Interviewer: Which surface of the target does this nanobody cover?

Designer: It covers a patch of helix, loop and neighbouring strands on a PadR N-terminal domain-containing transcription regulator from Nocardiaceae. All structures and binding outcomes here are computed, not measured.

Interviewer: The target sequence is: MGSLSGSAMLDCGLLLLLAERPDHGYSLRDRLEKFGLHIHDEPGVLYRRLHVLERRGLIEHCLHRSSRGPTRKVYSATAVGMAELDNQASSLRDTFGIIRQWLIAHSDLIADDVDR

The starting nanobody is: EVQLLESGGGLVQAGDSLRLSCAASGRTSSIKAMGWFRQAPGKEREFVAAITWYRDRTYYADSVKGRFTISRDNAKNTVYLQMNSLKPEDTAIYYCAAADGYSLILLARGELELYWGQGTQVTVSS

Both are numbered sequentially, without antibody numbering. The first mutant changes binder Tyr54 to Pro, Arg55 to Leu and Asp100 to Ile. Tyr54 lies against target Met82 and hydrogen-bonds to target Asp86, Arg55 forms a salt bridge with that aspartate, and Asp100 rests on target Pro22. What happens to binding?

Designer: It is predicted to weaken, and no reliable pose emerges. Removing both polar partners of target Asp86 is a plausible cause.

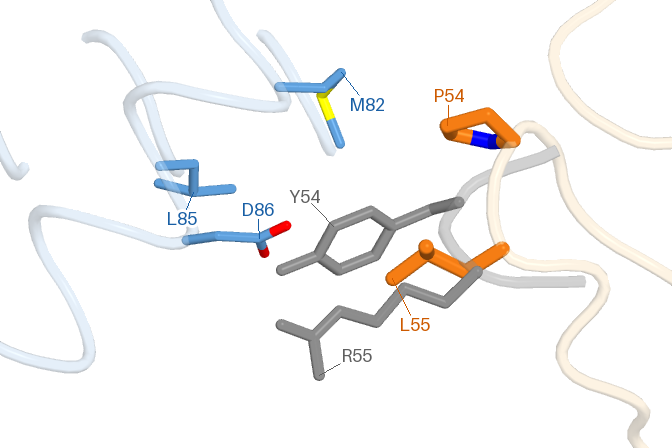
Tyr54 to Pro and Arg55 to Leu, with old side chains gray, new ones orange, and target Met82, Leu85 and Asp86 blue. The close-ups each come from a single predicted structure, whose polar contacts are dashed; the description keeps to bonds found in a majority of the models.

Interviewer: Binder Ser103 touches target Glu20, while Leu106 touches target Glu20 and Arg21. Do Ser103 to Arg and Leu106 to Asn help, or are they a liability?

Designer: They are a predicted liability, leaving the placement uncertain. Arginine may be too bulky here, or asparagine too polar to replace leucine's packing.

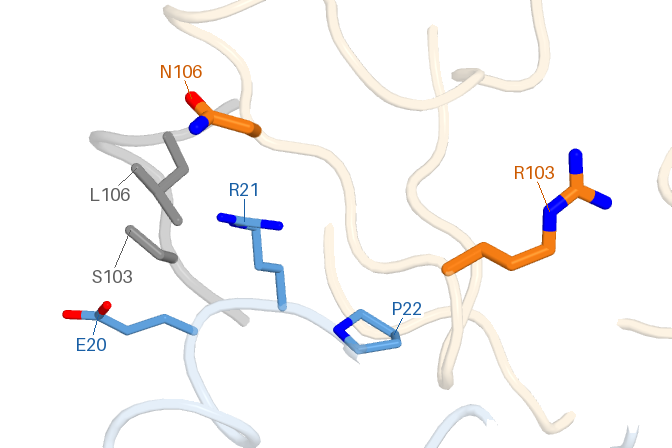
Ser103 to Arg and Leu106 to Asn beside target Glu20, Arg21 and Pro22.

Interviewer: Binder Tyr102 sits against target Ala19 and Met82, with a backbone-to-backbone hydrogen bond to Ala19. Give me a call on Tyr102 to Phe plus the salt-bridging Arg55 to Pro: keep, cut or indifferent?

Designer: Cut; modelled binding worsens, with no dependable pose. Proline cannot form the salt bridge and may distort CDR2, though losing tyrosine's hydroxyl could also matter.

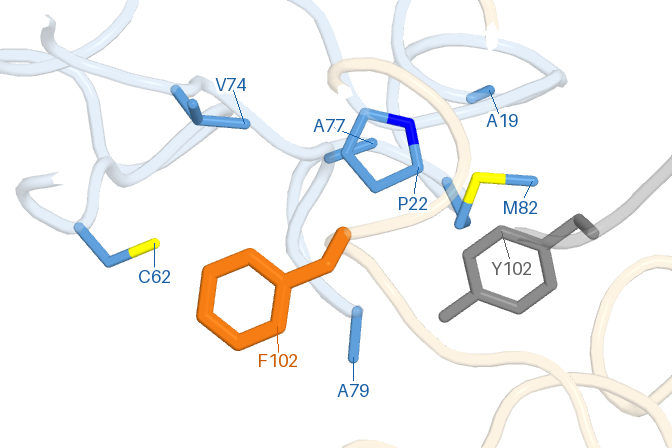
Tyr102 to Phe among target residues including Ala19, Ala77 and Met82.

Interviewer: Now take Ser29 to Phe, Asp100 to Glu and Leu104 to Ile. Only Asp100 has a steady target partner, Pro22. Do these compromise binding relative to the running best, still the starting design?

Designer: No, they are a predicted improvement, and all three carry forward. Glu100 still rests on target Pro22, Phe29 and Ile104 make no steady contact, and binder Leu106 loses target Arg21. The contacts don't explain the gain.

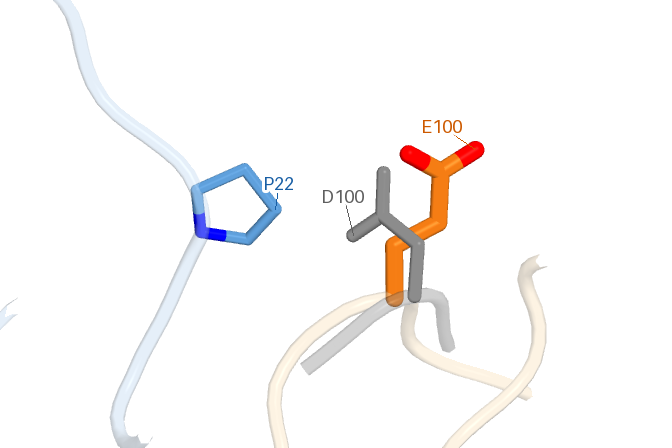
Asp100 to Glu beside target Pro22.

Interviewer: Binder Arg57 has no steady partner, Glu100 meets target Pro22, and Leu112 leans on target Arg21. Can a mutant with Arg57 to Ser, Glu100 to Gln and Leu112 to Tyr out-bind the running best?

Designer: No, it falls far short in the prediction and has no settled pose. Losing Glu100's negative charge near target Arg21 is one possible reason.

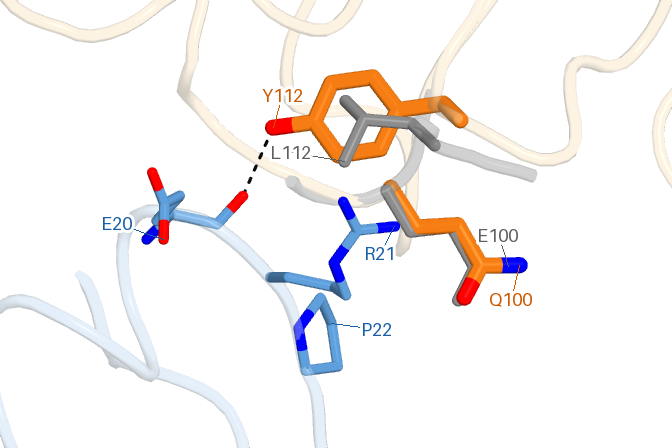
Leu112 to Tyr and Glu100 to Gln with target Glu20, Arg21 and Pro22.

Interviewer: Leu112 to Tyr, beside target Arg21, returns with Ser30 to Gly and Lys32 to His, at CDR1 positions lacking steady contacts. Claim: this mutant and the running best bind about equally. True or false?

Designer: False; it is predicted to bind better and becomes the running best. Tyr112 keeps target Arg21 and adds a hydrogen bond to target Glu20's backbone. Gly30 grazes target Pro22 and Ser76, and His32 grazes target Ser76 and Ala77. Binder Phe29 now settles onto target Glu60, His61 and Cys62, while binder Ser103 leaves Glu20. Glycine's flexibility may help CDR1 reach the strands, but no edit earns the credit alone.

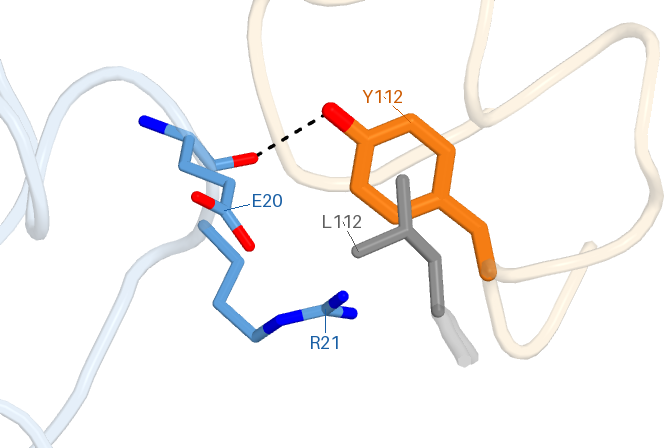
Leu112 to Tyr beside target Glu20 and Arg21.

Interviewer: Explain what reverting Phe29 to Ser, Gly30 to Ser and His32 to Lys does. Phe29 covers target Glu60, His61, Cys62, Val74 and Ser76; the other two brush Ser76 and nearby residues.

Designer: It greatly impairs computed binding, and the pose becomes unreliable. Tyr112 remains, so it apparently cannot hold the interface without this CDR1.

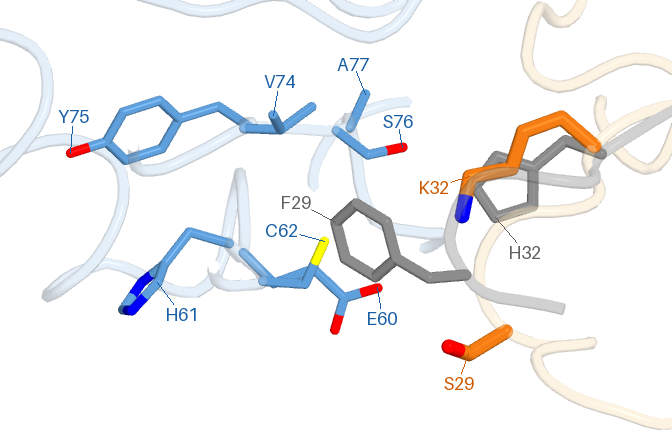
Phe29 to Ser and His32 to Lys near target Glu60 through Cys62 and Val74 through Ala77.

Interviewer: Phe29 to Leu, Tyr54 to Arg and Tyr112 to His alter the contacts with the target's strands, Met82 and Asp86, and Glu20 and Arg21, respectively. Improvement or liability?

Designer: A severe liability, as modelled, with no clear placement. Replacing three large aromatic rings probably weakens packing across the patch.

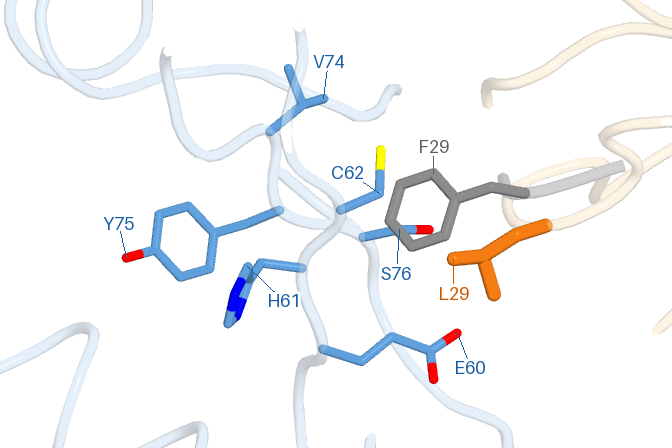
Phe29 to Leu near target Glu60, His61, Cys62, Val74 and Ser76.

Interviewer: Binder Tyr54 holds target Met82 and Asp86, and Gly101 skims target Ala19 through Pro22. What is your call on Tyr54 to Asn with Gly101 to Ser?

Designer: Cut; predicted binding drops sharply and the pose is unresolved. Asparagine lacks tyrosine's broad face, and serine may crowd a spot suited to glycine.

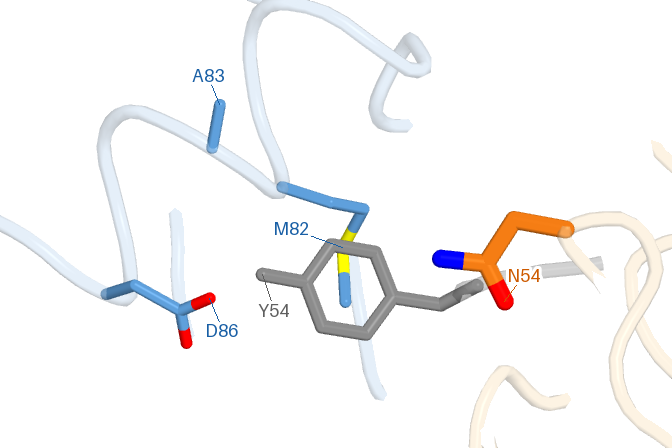
Tyr54 to Asn beside target Met82, Ala83 and Asp86.

Interviewer: Do His32 to Lys, Arg57 to Ser and Glu113 to Arg compromise binding? Only His32 touches the target, lightly, at Ser76 and Ala77.

Designer: Yes, heavily in the prediction, which gives no trustworthy pose. Lysine may fit less well than histidine's compact ring, or the charge reversal at binder position 113 may be unfavorable.

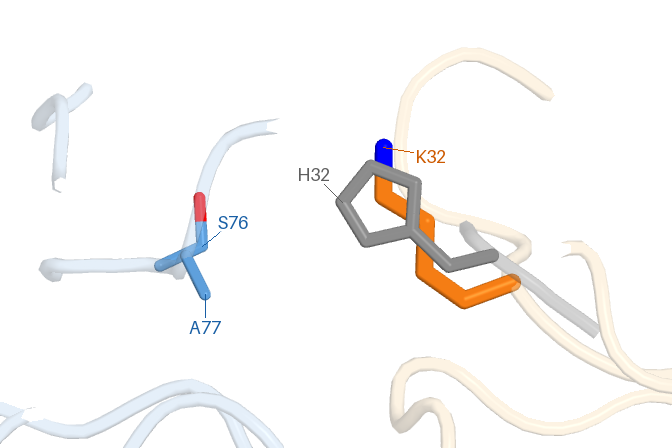
His32 to Lys beside target Ser76 and Ala77.

Interviewer: Binder Gly101 and Glu111 brush target Arg21, while Tyr112 lies against it and bonds to target Glu20. Can Gly101 to Leu, Glu111 to Tyr and Tyr112 to Trp beat the running best?

Designer: No, expected binding is far weaker, with no firm placement. All three side chains grow, which probably overcrowds this target loop.

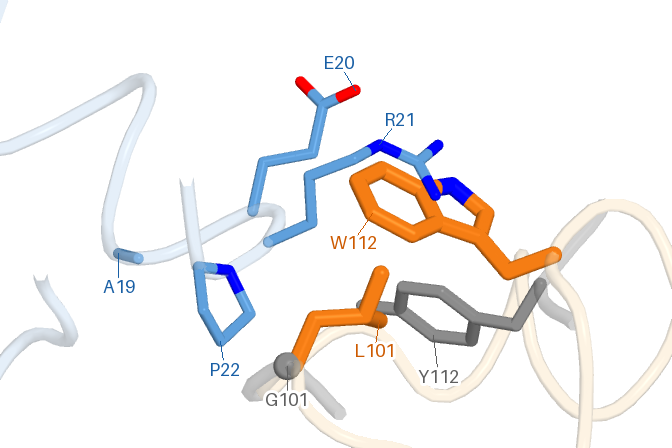
Gly101 to Leu and Tyr112 to Trp around target Ala19 through Pro22.

Interviewer: Neither binder Ala33 nor Arg57 steadily touches the target. Claim: Ala33 to Thr with Arg57 to Ser leaves binding about equal. True or false?

Designer: False; predicted binding improves, and both edits join the running best. Neither new residue makes steady contact, so any benefit is presumably indirect, perhaps through loop shape. Ser57 also appears in two losing mutants, which shows why a group's result cannot be assigned to each member.

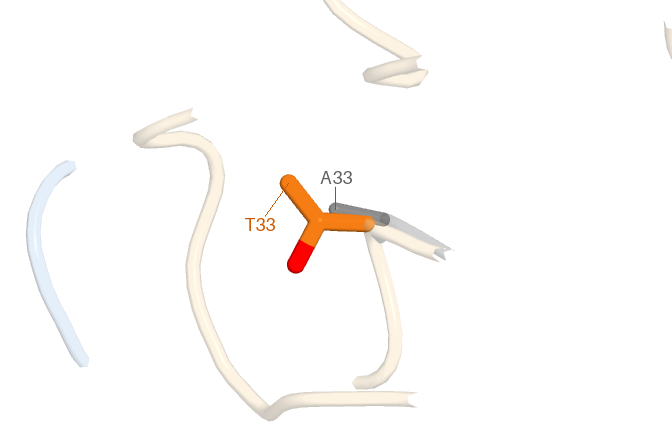
Ala33 to Thr, with no target residue close enough to draw.

Interviewer: What do Phe29 to Ser, Arg55 to Gly and Tyr112 to Phe do? The old residues engage the target's strands, Asp86, and Glu20 and Arg21, respectively.

Designer: They strongly impair modelled binding, and no pose is convincing. The strand-covering ring, the salt-bridging charge and a hydroxyl disappear together, so each could contribute.

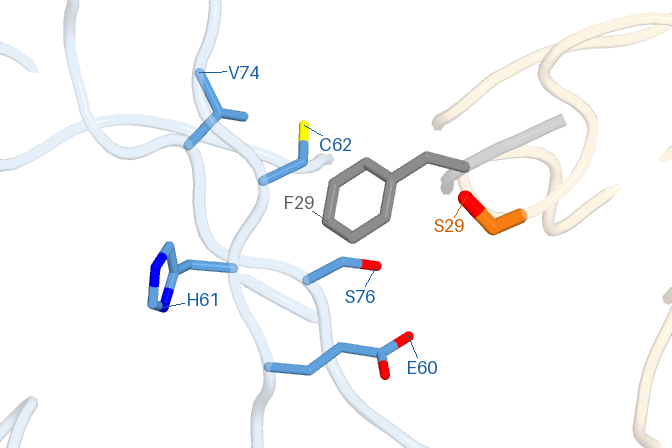
Phe29 to Ser near target Glu60, His61, Cys62, Val74 and Ser76.

Interviewer: Besides target Ala19 and Met82, binder Tyr102 now touches target Ala77 and hydrogen-bonds to its backbone. Gly101 still skims target Ala19 through Pro22. Do Gly101 to Ser and Tyr102 to Ile help or hurt?

Designer: They are predicted to hurt badly, leaving the pose in doubt. Isoleucine lacks tyrosine's reach and hydroxyl, and serine may again crowd the target loop.

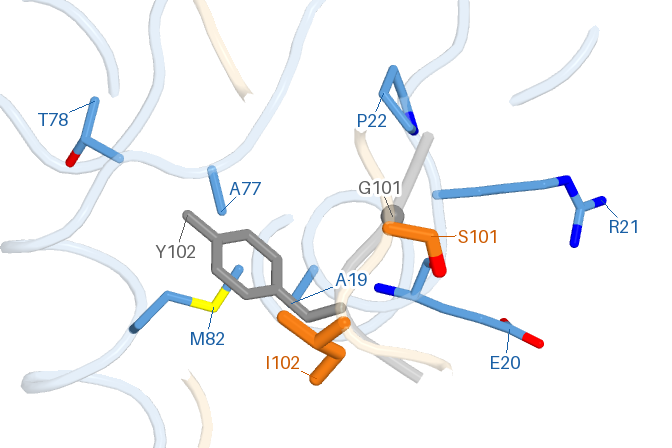
Tyr102 to Ile and Gly101 to Ser near target Ala19 through Pro22, Ala77 and Met82.

Interviewer: Keep, cut or indifferent on Gly30 to Ser, His32 to Asn and Ala108 to Thr? The first two sit lightly around target Ser76; Ala108 has no steady partner.

Designer: Cut; computed binding is much worse, without a reliable pose. Such light contacts hardly explain that, so CDR1's shape may be what suffers.

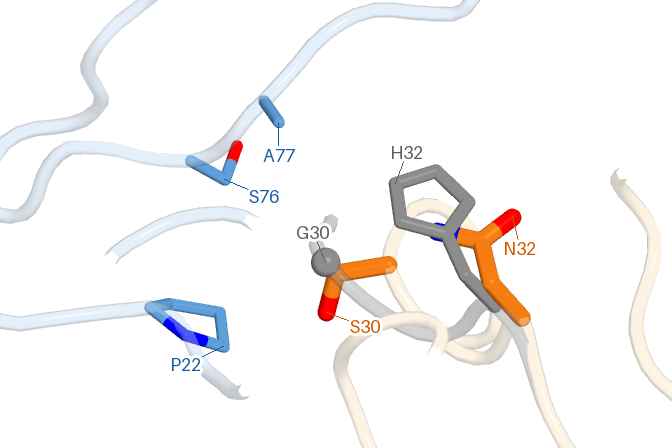
Gly30 to Ser and His32 to Asn near target Pro22, Ser76 and Ala77.

Interviewer: Binder Tyr54 and Arg55 both hold target Asp86. Do Tyr54 to Asp and Arg55 to Lys compromise binding?

Designer: Yes, the predicted loss is large and the placement uncertain. Lysine keeps the positive charge, but aspartate probably repels target Asp86 and covers target Met82 poorly.

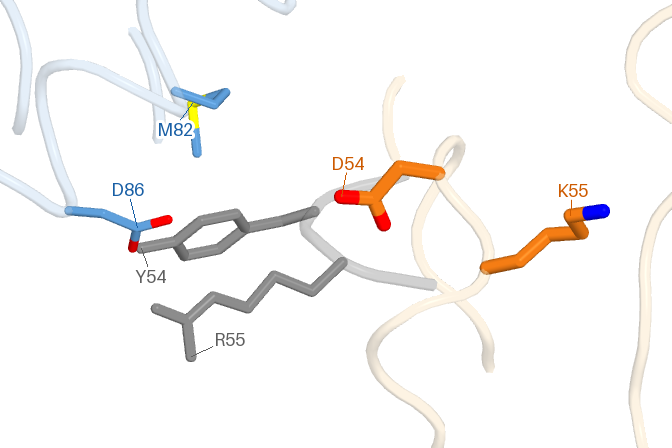
Tyr54 to Asp and Arg55 to Lys beside target Met82 and Asp86.

Interviewer: Binder Phe29 covers the target's strands, Arg55 pairs with target Asp86, and Glu111 grazes target Arg21. Can Phe29 to Met, Arg55 to Lys and Glu111 to Gln outdo the running best?

Designer: No, predicted binding falls far short. Lys55 keeps the salt bridge and Gln111 gains a backbone hydrogen bond with target Arg21, but Met29 has no steady contact and binder Tyr102 loses its hold on target Ala77. Those polar bonds apparently cannot make up for the lost aromatic contacts.

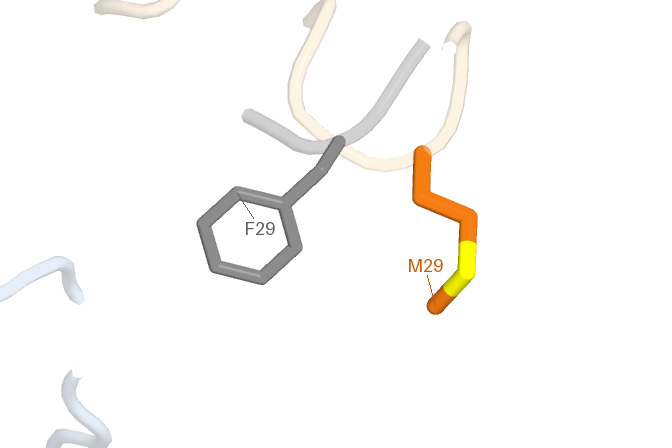
Phe29 to Met, with no target residue near enough to show.

Interviewer: Phe29 to Asn, His32 to Met and Tyr54 to Thr replace rings at the target's strands, Ser76 and Ala77, and Met82 and Asp86, respectively. True or false: binding stays about equal?

Designer: False; it is modelled as far weaker, with no definite pose. The replacements probably cannot reproduce the rings' flat packing surfaces.

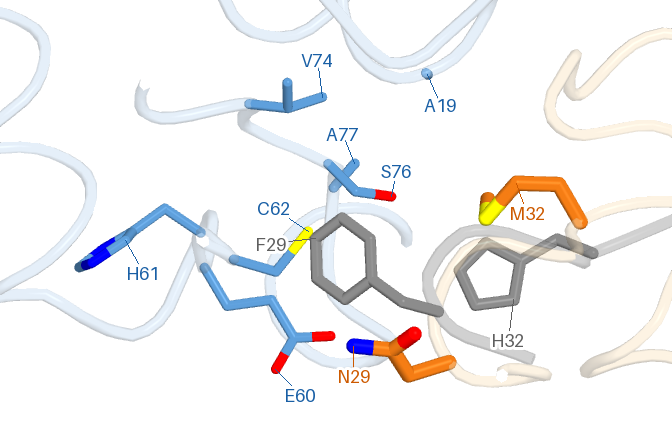
Phe29 to Asn and His32 to Met near target Glu60 through Cys62, Ser76 and Ala77.

Interviewer: Which design is best overall?

Designer: The one carrying Ser29 to Phe, Ser30 to Gly, Lys32 to His, Ala33 to Thr, Arg57 to Ser, Asp100 to Glu, Leu104 to Ile and Leu112 to Tyr. It is predicted to bind far better than the start, with moderate confidence in its interface.

Its sequence is: EVQLLESGGGLVQAGDSLRLSCAASGRTFGIHTMGWFRQAPGKEREFVAAITWYRDSTYYADSVKGRFTISRDNAKNTVYLQMNSLKPEDTAIYYCAAAEGYSIILLARGEYELYWGQGTQVTVSS

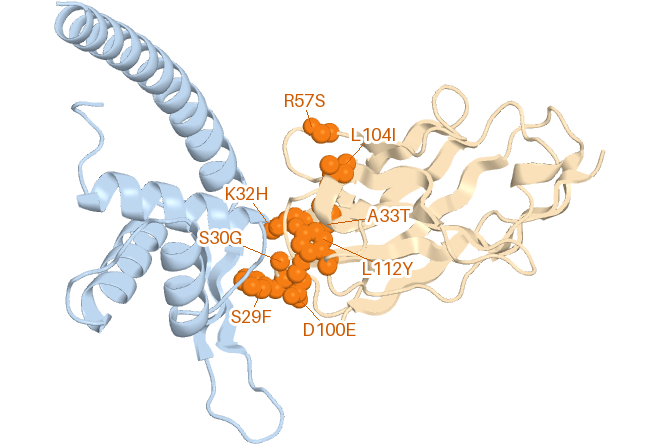
The final complex, with the target pale blue, the binder pale orange and side chains that differ from the start as orange spheres.

Interviewer: What does this target want from a binder?

Designer: The predictions favor aromatic side chains spread across the patch. Binder Phe29 covers the target's strands, and Tyr54 meets target Met82 and Asp86, with positively charged Arg55 alongside. Binder Tyr102 spans target Ala19, Ala77 and Met82, and Tyr112 engages target Glu20 and Arg21, both combining packing with hydrogen bonds to the target's backbone. Binder Glu100 and Leu106 add packing on target Pro22 and Glu20, respectively.

Because the edits come in groups, individual preferences remain inferences. The predictions favor keeping glycine at binder positions 30 and 101 and histidine at 32, and they disfavor stripping the rings, crowding the target's Arg21 loop or placing an acid opposite its Asp86.